Minibinder design against nicotinamide-nucleotide adenylyltransferase

The target was nicotinamide-nucleotide adenylyltransferase from Methanothermobacter thermautotrophicus.

Target sequence: MRGLLVGRMQPFHRGHLQVIKSILEEVDELIICIGSAQLSHSIRDPFTAGERVMMLTKALSENGIPASRYYIIPVQDIECNALWVGHIKMLTPPFDRVYSGNPLVQRLFSEDGYEVTAPPLFYRDRYSGTEVRRRMLDDGDWRSLLPESVVEVIDEINGVERIKHLAKKEVSELGGIS

Starting binder sequence: SDEALEELMEMLKSKGYSEQFIEAVEAIVENFKGEEPDEELYFKILDILDDMGNVDDDEKYEIAKMIMEVLEKN

The predicted pose of the binder on its target:
Amino acid sequence: MRGLLVGRMQPFHRGHLQVIKSILEEVDELIICIGSAQLSHSIRDPFTAGERVMMLTKALSENGIPASRYYIIPVQDIECNALWVGHIKMLTPPFDRVYSGNPLVQRLFSEDGYEVTAPPLFYRDRYSGTEVRRRMLDDGDWRSLLPESVVEVIDEINGVERIKHLAKKEVSELGGIS
Amino acid sequence: SDEALEELMEMLKSKGYSEQFIEAVEAIVENFKGEEPDEELYFKILDILDDMGNVDDDEKYEIAKMIMEVLEKN
């Protein structure tokens, strides 16, 4: 039994980790597709695919999940939705069940005959990539939203400084100074 | 709730979001109809919006708030 999960993971946060742990209780292996792999160095997509692979790998190892239980596959966007499932299938091992809360992803795979399941709900915490990035910009408590190893990766690459610089650069470009 | 939903759909259309995105937002509303509209649901919706891409982070907060308003109105 092999599952597939798609997410941008910008960055990988505790909500993603909880979902992965829960899925691994019901599948033998999990394909983790890092979406929009071609995007980085913007406010919405600050981290490269390689940086996100490192975050994911270290967080899973920190949590005792052996590498034999998963595949990490960066996938780039394509413009044609009708071809998107075929694009994923080309890049991945065969899979039996798709896990997604994203309605477009759910529809595309369902129409192609896959079993699609919403990930288990984790209602107790404020995990979202949008909130993580906002707190980084506002000097808020972004660290508590992330696995410790992900915090360490972000510190190593000066990730908060990168996001702040990107936000300043975007304001300058919109407001007249580039 | 029908009025709040129509306001959300009109706001999305007026801002130039694609029909596909608007349909996905409508699906989010349907998926969570009847759930307790609390802070945890708000952040779950925000995380779904974050994964959808092609939306400014500030607008994701606005859309999530409007979705919550639809869910609160029955």
């Amino acid at each position: 039994m092999r599952g597939l999960l798609v997410g941008r993971m910008q960055p990988f946060h505790r909500g993603h980790l909880q979902v992965i742990k829960s899925i691994l209780e019901e599948v033998d292996e999990l394909i983790i597709c890092i979406g929009s792999a071609q995007l980085s160095h913007s406010i919405r997509d600050p981290f490269t695919a390689g940086e996100r692979v490192m975050m994911l790998t270290k967080a899973l190892s920190e949590n005792g999940i052996p590498a034999s239980r998963y595949y990490i596959i960066p996938v780039q966007d394509i413009e044609c939705n009708a071809l998107w499932v075929g694009h994923i299938k080309m890049l991945t091992p065969p899979f039996d069940r798709v896990y997604s809360g994203n309605p477009l992803v759910q529809r595309l795979f369902s129409e192609d005959g896959y079993e699609v399941t919403a990930p288990p709900l984790f209602y107790r915490d404020r995990y979202s990539g949008t909130e993580v990035r906002r707190r980084m910009l506002d000097d808020g408590d972004w660290r508590s939203l992330l696995p410790e190893s992900v915090v360490e990766v972000i510190d190593e690459i000066n990730g908060v400084e990168r996001i702040k610089h990107l936000a300043k650069k975007e304001v300058s470009e919109l407001g007249g100074i580039s | 709730s029908d009025e709040a939903l129509e306001e959300l759909m009109e706001m999305l259309k007026s801002k130039g979001y694609s029909e596909q995105f608007i349909e996905a937002v409508e699906a989010i509303v349907e998926n969570f109809k009847g759930e307790e509209p609390d802070e945890e649901l708000y952040f779950k919706i925000l995380d779904i919006l974050d994964d959808m891409g092609n939306v400014d982070d500030d607008e994701k907060y606005e859309i999530a708030k409007m979705i919550m308003e639809v869910l609160e109105k029955n």

All structures and binding effects described here were inferred by computation, and none was measured.

1. The first candidate changed the binder's Q to E at position 20, in helix 2, and Y to I at position 61, in helix 4. Predicted affinity was about the same, so the starting design remained the incumbent. E20 kept the hydrogen bond to target N81 but stopped resting against L104. Y61 had lain against target T130 and R134 and hydrogen-bonded to E131, R134 and the T130 backbone, whereas I61 only packed against T130. A new salt bridge from binder E40 to target R124 may have offset these losses.

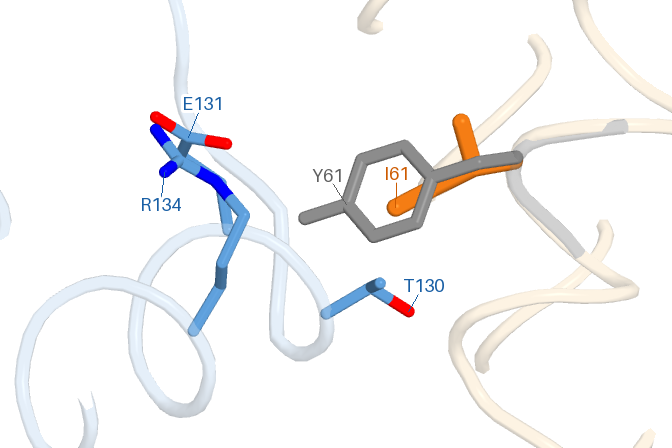
Y to I at position 61, with the old side chain in gray, the new one in orange and target T130, E131 and R134 in blue. Throughout, dashed lines are the polar contacts of just the one model drawn; only those that persist from model to model count as bonds in the text.

2. With V to E at loop position 55 and Y to S at position 61, predicted binding was weaker, and the incumbent stayed. Position 55 bonded to target R44 through its backbone both before and after. The small serine gave up the tyrosine's hydrogen bonds and only grazed target T130, making it the likelier cause of the decline.

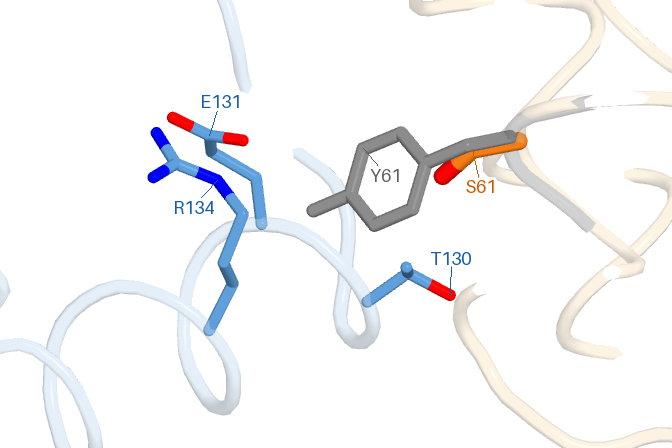
Y to S at position 61, beside target T130, E131 and R134.

3. This candidate combined F to W at position 43, D to L at 47 and D to Y at 51, all in helix 3, with V to Q at 55. Predicted affinity decreased sharply, and it was dropped. In the incumbent, F43 lay against target R126 and E131, D47 hydrogen-bonded to target H13, and D51 to the backbone of target R8. The candidate could not be placed reliably, so its contacts were unknown. Exchanging two small acids for larger, uncharged groups plausibly disrupted a polar patch.

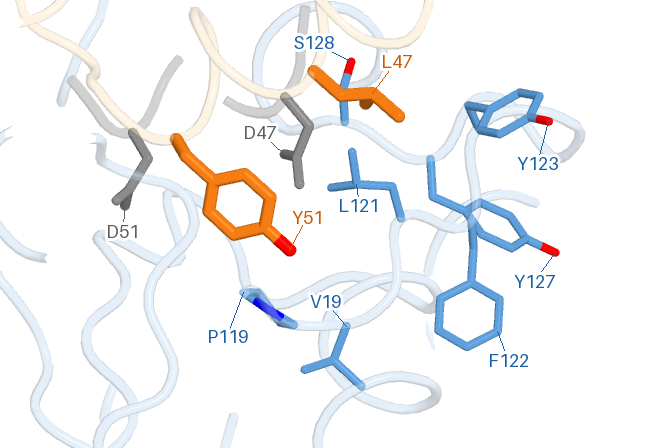
D to L at position 47 and D to Y at 51, with target residues including P119, F122, Y123 and S128.

4. Changing N to L at position 31, in helix 2, and D to I at position 47 made predicted binding far weaker, and neither change was kept. N31 had only brushed target Q106, while D47 had engaged target H13 and S128. No trustworthy bound arrangement emerged. Position 47 was the stronger suspect, because an isoleucine side chain cannot hydrogen-bond to histidine.

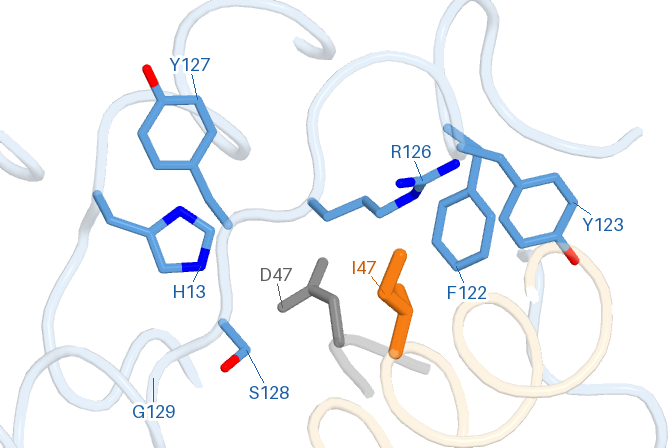
D to I at position 47, with target residues including H13, Y127, S128 and G129.

5. Next came I to S at position 48 and D to W at position 50, both in helix 3. Predicted affinity decreased greatly, leaving the incumbent in place. I48 had covered target G101, and D50 had formed salt bridges with target R8 and R133 as well as hydrogen bonds with T130. The new complex was too uncertain to interpret, though a bulky, neutral tryptophan would not be expected to replace an acid between two arginines.

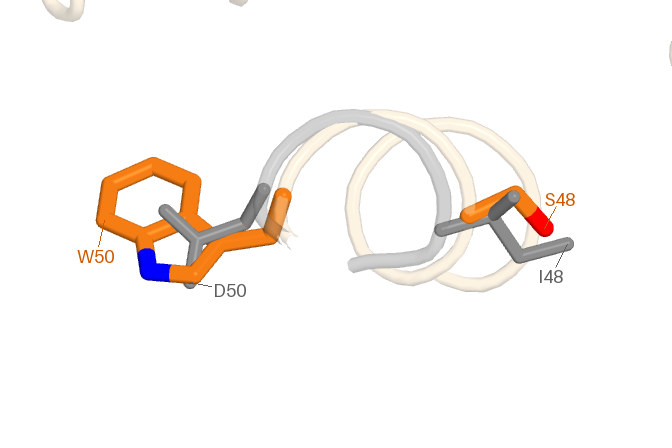
D to W at position 50 and I to S at 48, with the old binder superimposed on the new pose.

6. After A to G at position 27, in helix 2, and K to A at position 60, in helix 4, predicted binding was stronger, and this candidate became the incumbent. K60 had held a positive charge near target R8 and R133, whereas A60 was neutral and only skimmed target T130. G27 lost most of the alanine's contact with target P103. Relief of charge repulsion was the most plausible source of the gain, although neither change was tested alone.

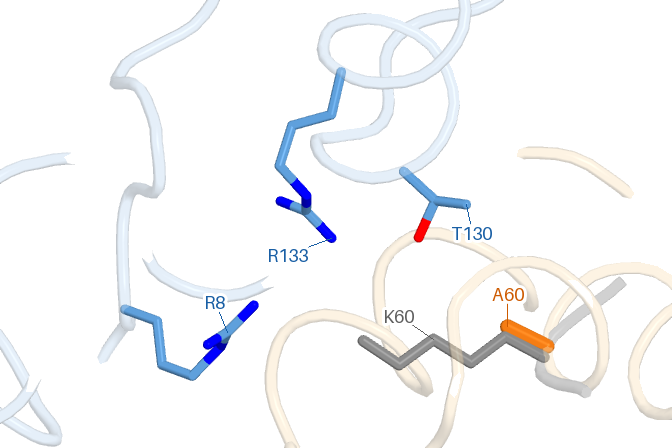
K to A at position 60, near target R8, T130 and R133.

7. Q to E at position 20 returned, now with K to Y at position 44 in helix 3. Predicted affinity increased, and both changes were carried forward. E20 made the same contacts as glutamine, with target N81 and L104. Where K44 had simply leaned on target L121, Y44 also reached target Y123 and hydrogen-bonded to the P119 backbone. A ring tipped with a hydroxyl probably suited this target loop, which offered both nonpolar surface and an accessible backbone.

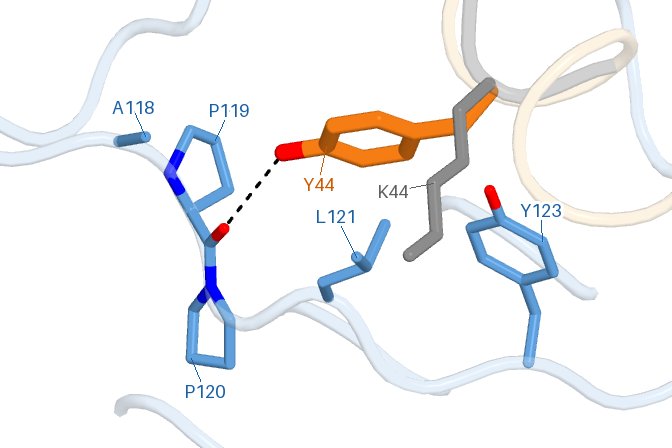
K to Y at position 44, alongside target A118, P119, P120, L121 and Y123.

8. The changes were D to E at position 47 and E to K at position 62, in helix 4. Predicted binding was essentially unchanged, and the incumbent was retained. The longer E47 preserved hydrogen bonds to target H13 and the G129 backbone and added one to H16, but no longer lay against S128. Position 62 had no lasting target contact in either form. Lost packing, including that of binder Y44 with target L121, may have cancelled the benefit of the added bond.

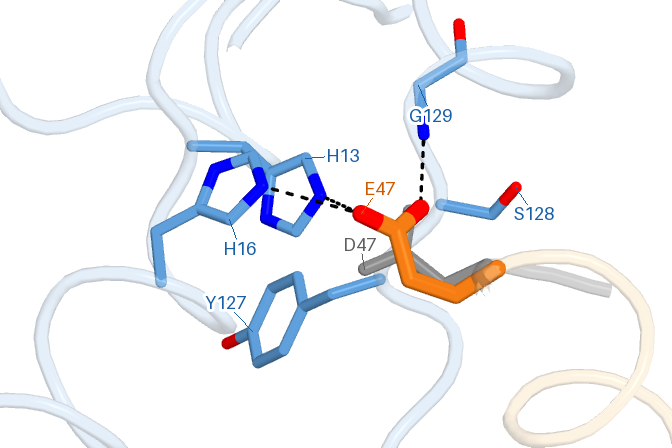
D to E at position 47, with target H13, H16, Y127, S128 and G129.

9. Pairing A to V at position 24, in helix 2, with Y to K at position 61 decreased predicted affinity, so the pair was discarded. V24 made only glancing contact with target N102, P103 and L104. K61 still met target T130, but it lost the tyrosine's hydrogen bonds to E131 and R134 and brought a positive charge close to that arginine. The resulting repulsion probably contributed.

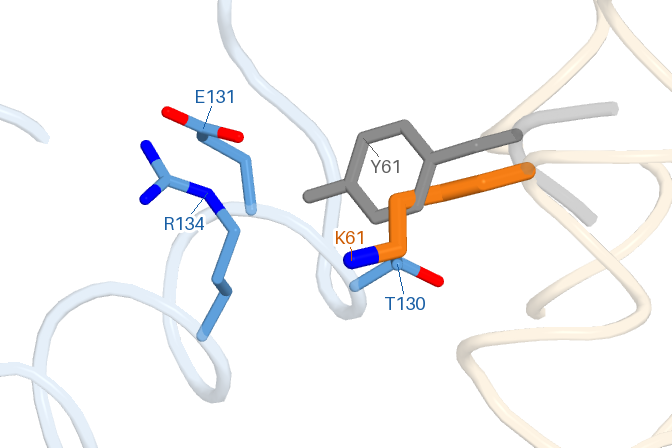
Y to K at position 61, beside target T130, E131 and R134.

10. Helix 3 received F to Q at position 43, L to N at 46, D to S at 50 and D to E at 51. Predicted binding was much weaker, and the incumbent stood. S50 still hydrogen-bonded to target R8, but the aspartate's salt bridges to target R8, R44 and R133 were gone. Q43 lay against target S128 instead of R126 and E131, N46 traded its packing for a hydrogen bond to target T130, and E51 kept the bond to the target R8 backbone. The missing charge at 50 seemed the leading explanation, perhaps compounded by the lost nonpolar packing.

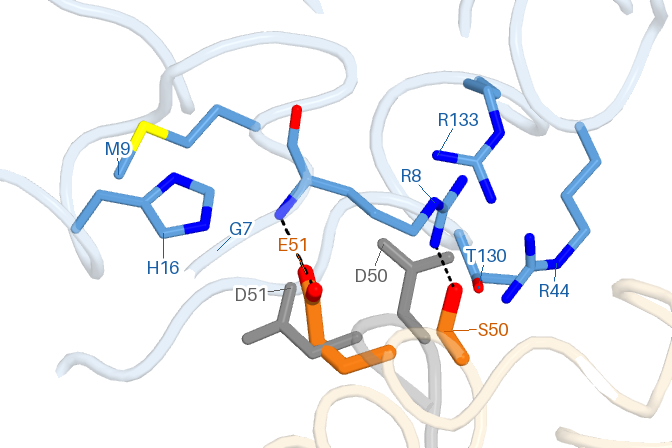
D to S at position 50 and D to E at 51, with target residues including G7, R8, R44 and R133.

11. With D to E at position 50 and D to W at position 51, predicted affinity decreased steeply, and the candidate was set aside. Both aspartates had engaged target R8, and no dependable placement was found for their replacements. Glutamate preserved the charge at 50, but its extra length may have fitted poorly, or tryptophan may have crowded the target backbone. These possibilities could not be separated.

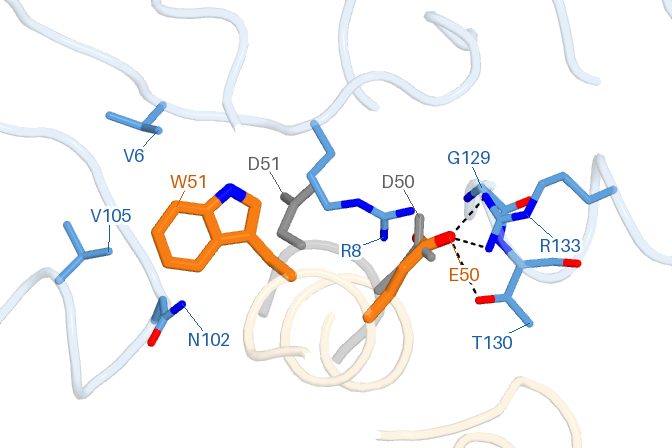
D to E at position 50 and D to W at 51, with target residues including V6, R8, T130 and R133.

12. This candidate carried V to D at position 55 and Y to R at position 61. Its predicted binding was weaker, and it was not adopted. D55 added a salt bridge to target R44 on top of the existing backbone bond. R61, like the earlier lysine, kept contact with target T130 but lost the tyrosine's hydrogen bonds and set a like charge beside target R134. That cost apparently outweighed the new salt bridge.

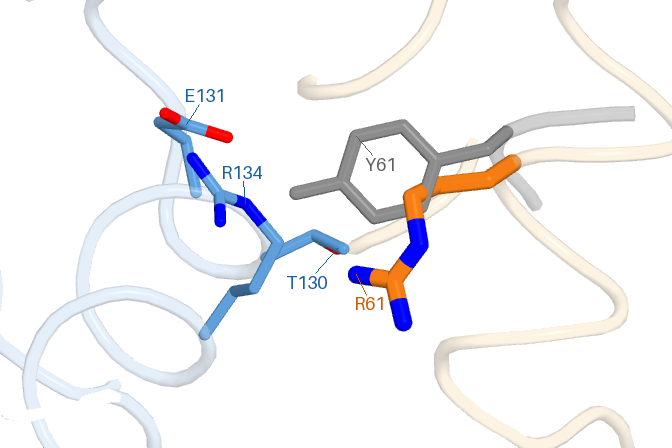
Y to R at position 61, beside target T130, E131 and R134.

13. Changing L to Y at position 46 and I to H at position 48 brought a large decrease in predicted affinity, and the incumbent remained. L46 had fitted against target S128 and T130, and I48 against target G101. The candidate's position on the target was uncertain, so there were no firm contacts to compare. Rigid, more polar rings may have been hard to accommodate where helix 3 approached the target closely.

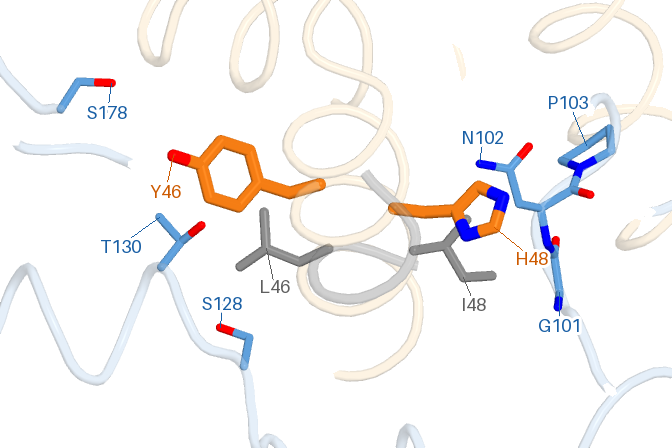
I to H at position 48 and L to Y at 46, with target residues including G101, P103, S128 and T130.

14. The next candidate combined K to R at position 13, A to S at 24, D to E at 47 and N to K at 54. Predicted binding was stronger, making it the incumbent. E47 again bonded to target H13, H16 and the G129 backbone, and this time it stayed against S128. Binder R13, in helix 1, had no persistent target contact, S24 only grazed target P103 and L104, and the loop residue K54 just reached target R44. E47 offered the clearest structural gain, but it had brought no net improvement in candidate 8, so the other changes may have mattered.

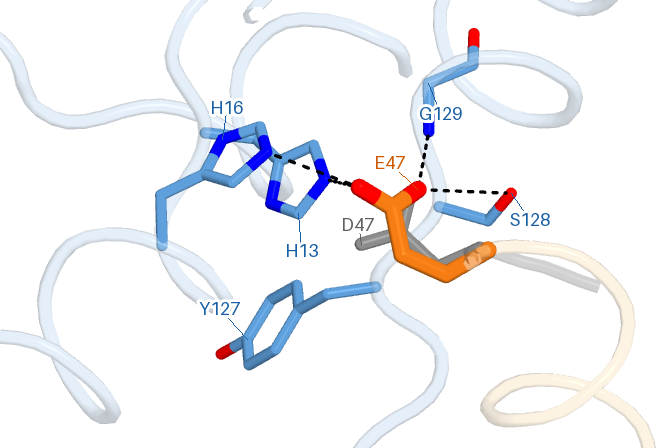
D to E at position 47, among target H13, H16, Y127, S128 and G129.

15. E to L at position 47 was tried with Y to F at position 61. Predicted binding was far weaker, and both changes were rejected. L47 lay against target F122 and S128 but lost the bonds to H13, H16 and G129. F61 preserved the ring's packing with target T130 and R134 but, lacking a hydroxyl, no longer bonded to E131 or R134. Binder Y44 also lost its hold on target P119 and L121. Nonpolar contact apparently could not make up for the missing hydrogen bonds.

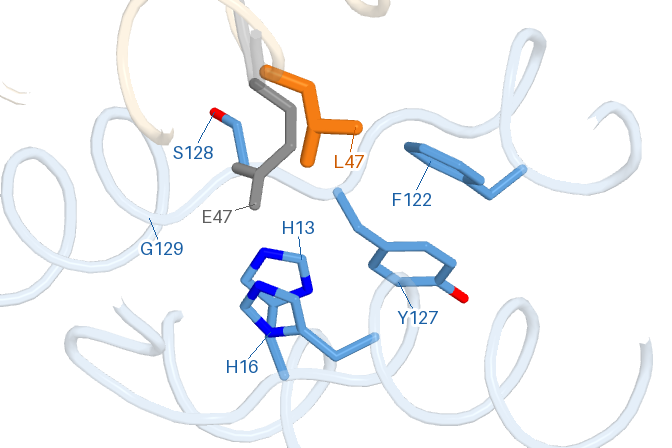
E to L at position 47, with target H13, H16, F122, Y127, S128 and G129.

Candidate 14 was the best design overall, with far stronger predicted binding than the start. It carried its own changes together with those of candidates 6 and 7.

Final binder sequence: SDEALEELMEMLRSKGYSEEFIESVEGIVENFKGEEPDEELYFYILEILDDMGKVDDDEAYEIAKMIMEVLEKN

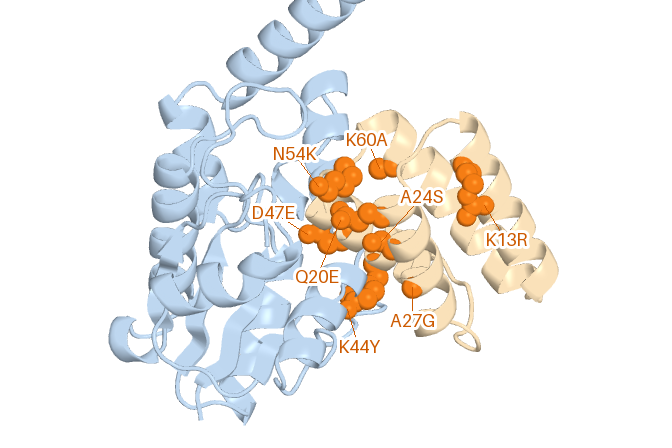
The final complex, with the target in pale blue, the binder in pale orange and side chains that differ from the start as orange spheres.

The predictions favored an interface built on an acidic helix 3. Binder D50 paired with target R8 and R133, D51 bonded to the target R8 backbone, and an acid at 47 engaged target H13, with glutamate also reaching H16. Around these, the favored designs kept nonpolar F43, L46 and I48, while tyrosines at 44 and 61 combined packing with hydrogen bonds. Isoleucine at 61 was tolerated in one pairing. Binder E39 and D57 supplied further salt bridges to target R126 and R133, and E20 and I28 held helix 2 against target L104 and P103.

The predictions disfavored positive charge at binder positions 60 and 61, next to the target's arginines, and serine at 61. The largest losses accompanied nonpolar residues at 47, any tested replacement of D50, and rings at 46, 48 or 51. Because every candidate combined changes, each of these preferences remained an inference.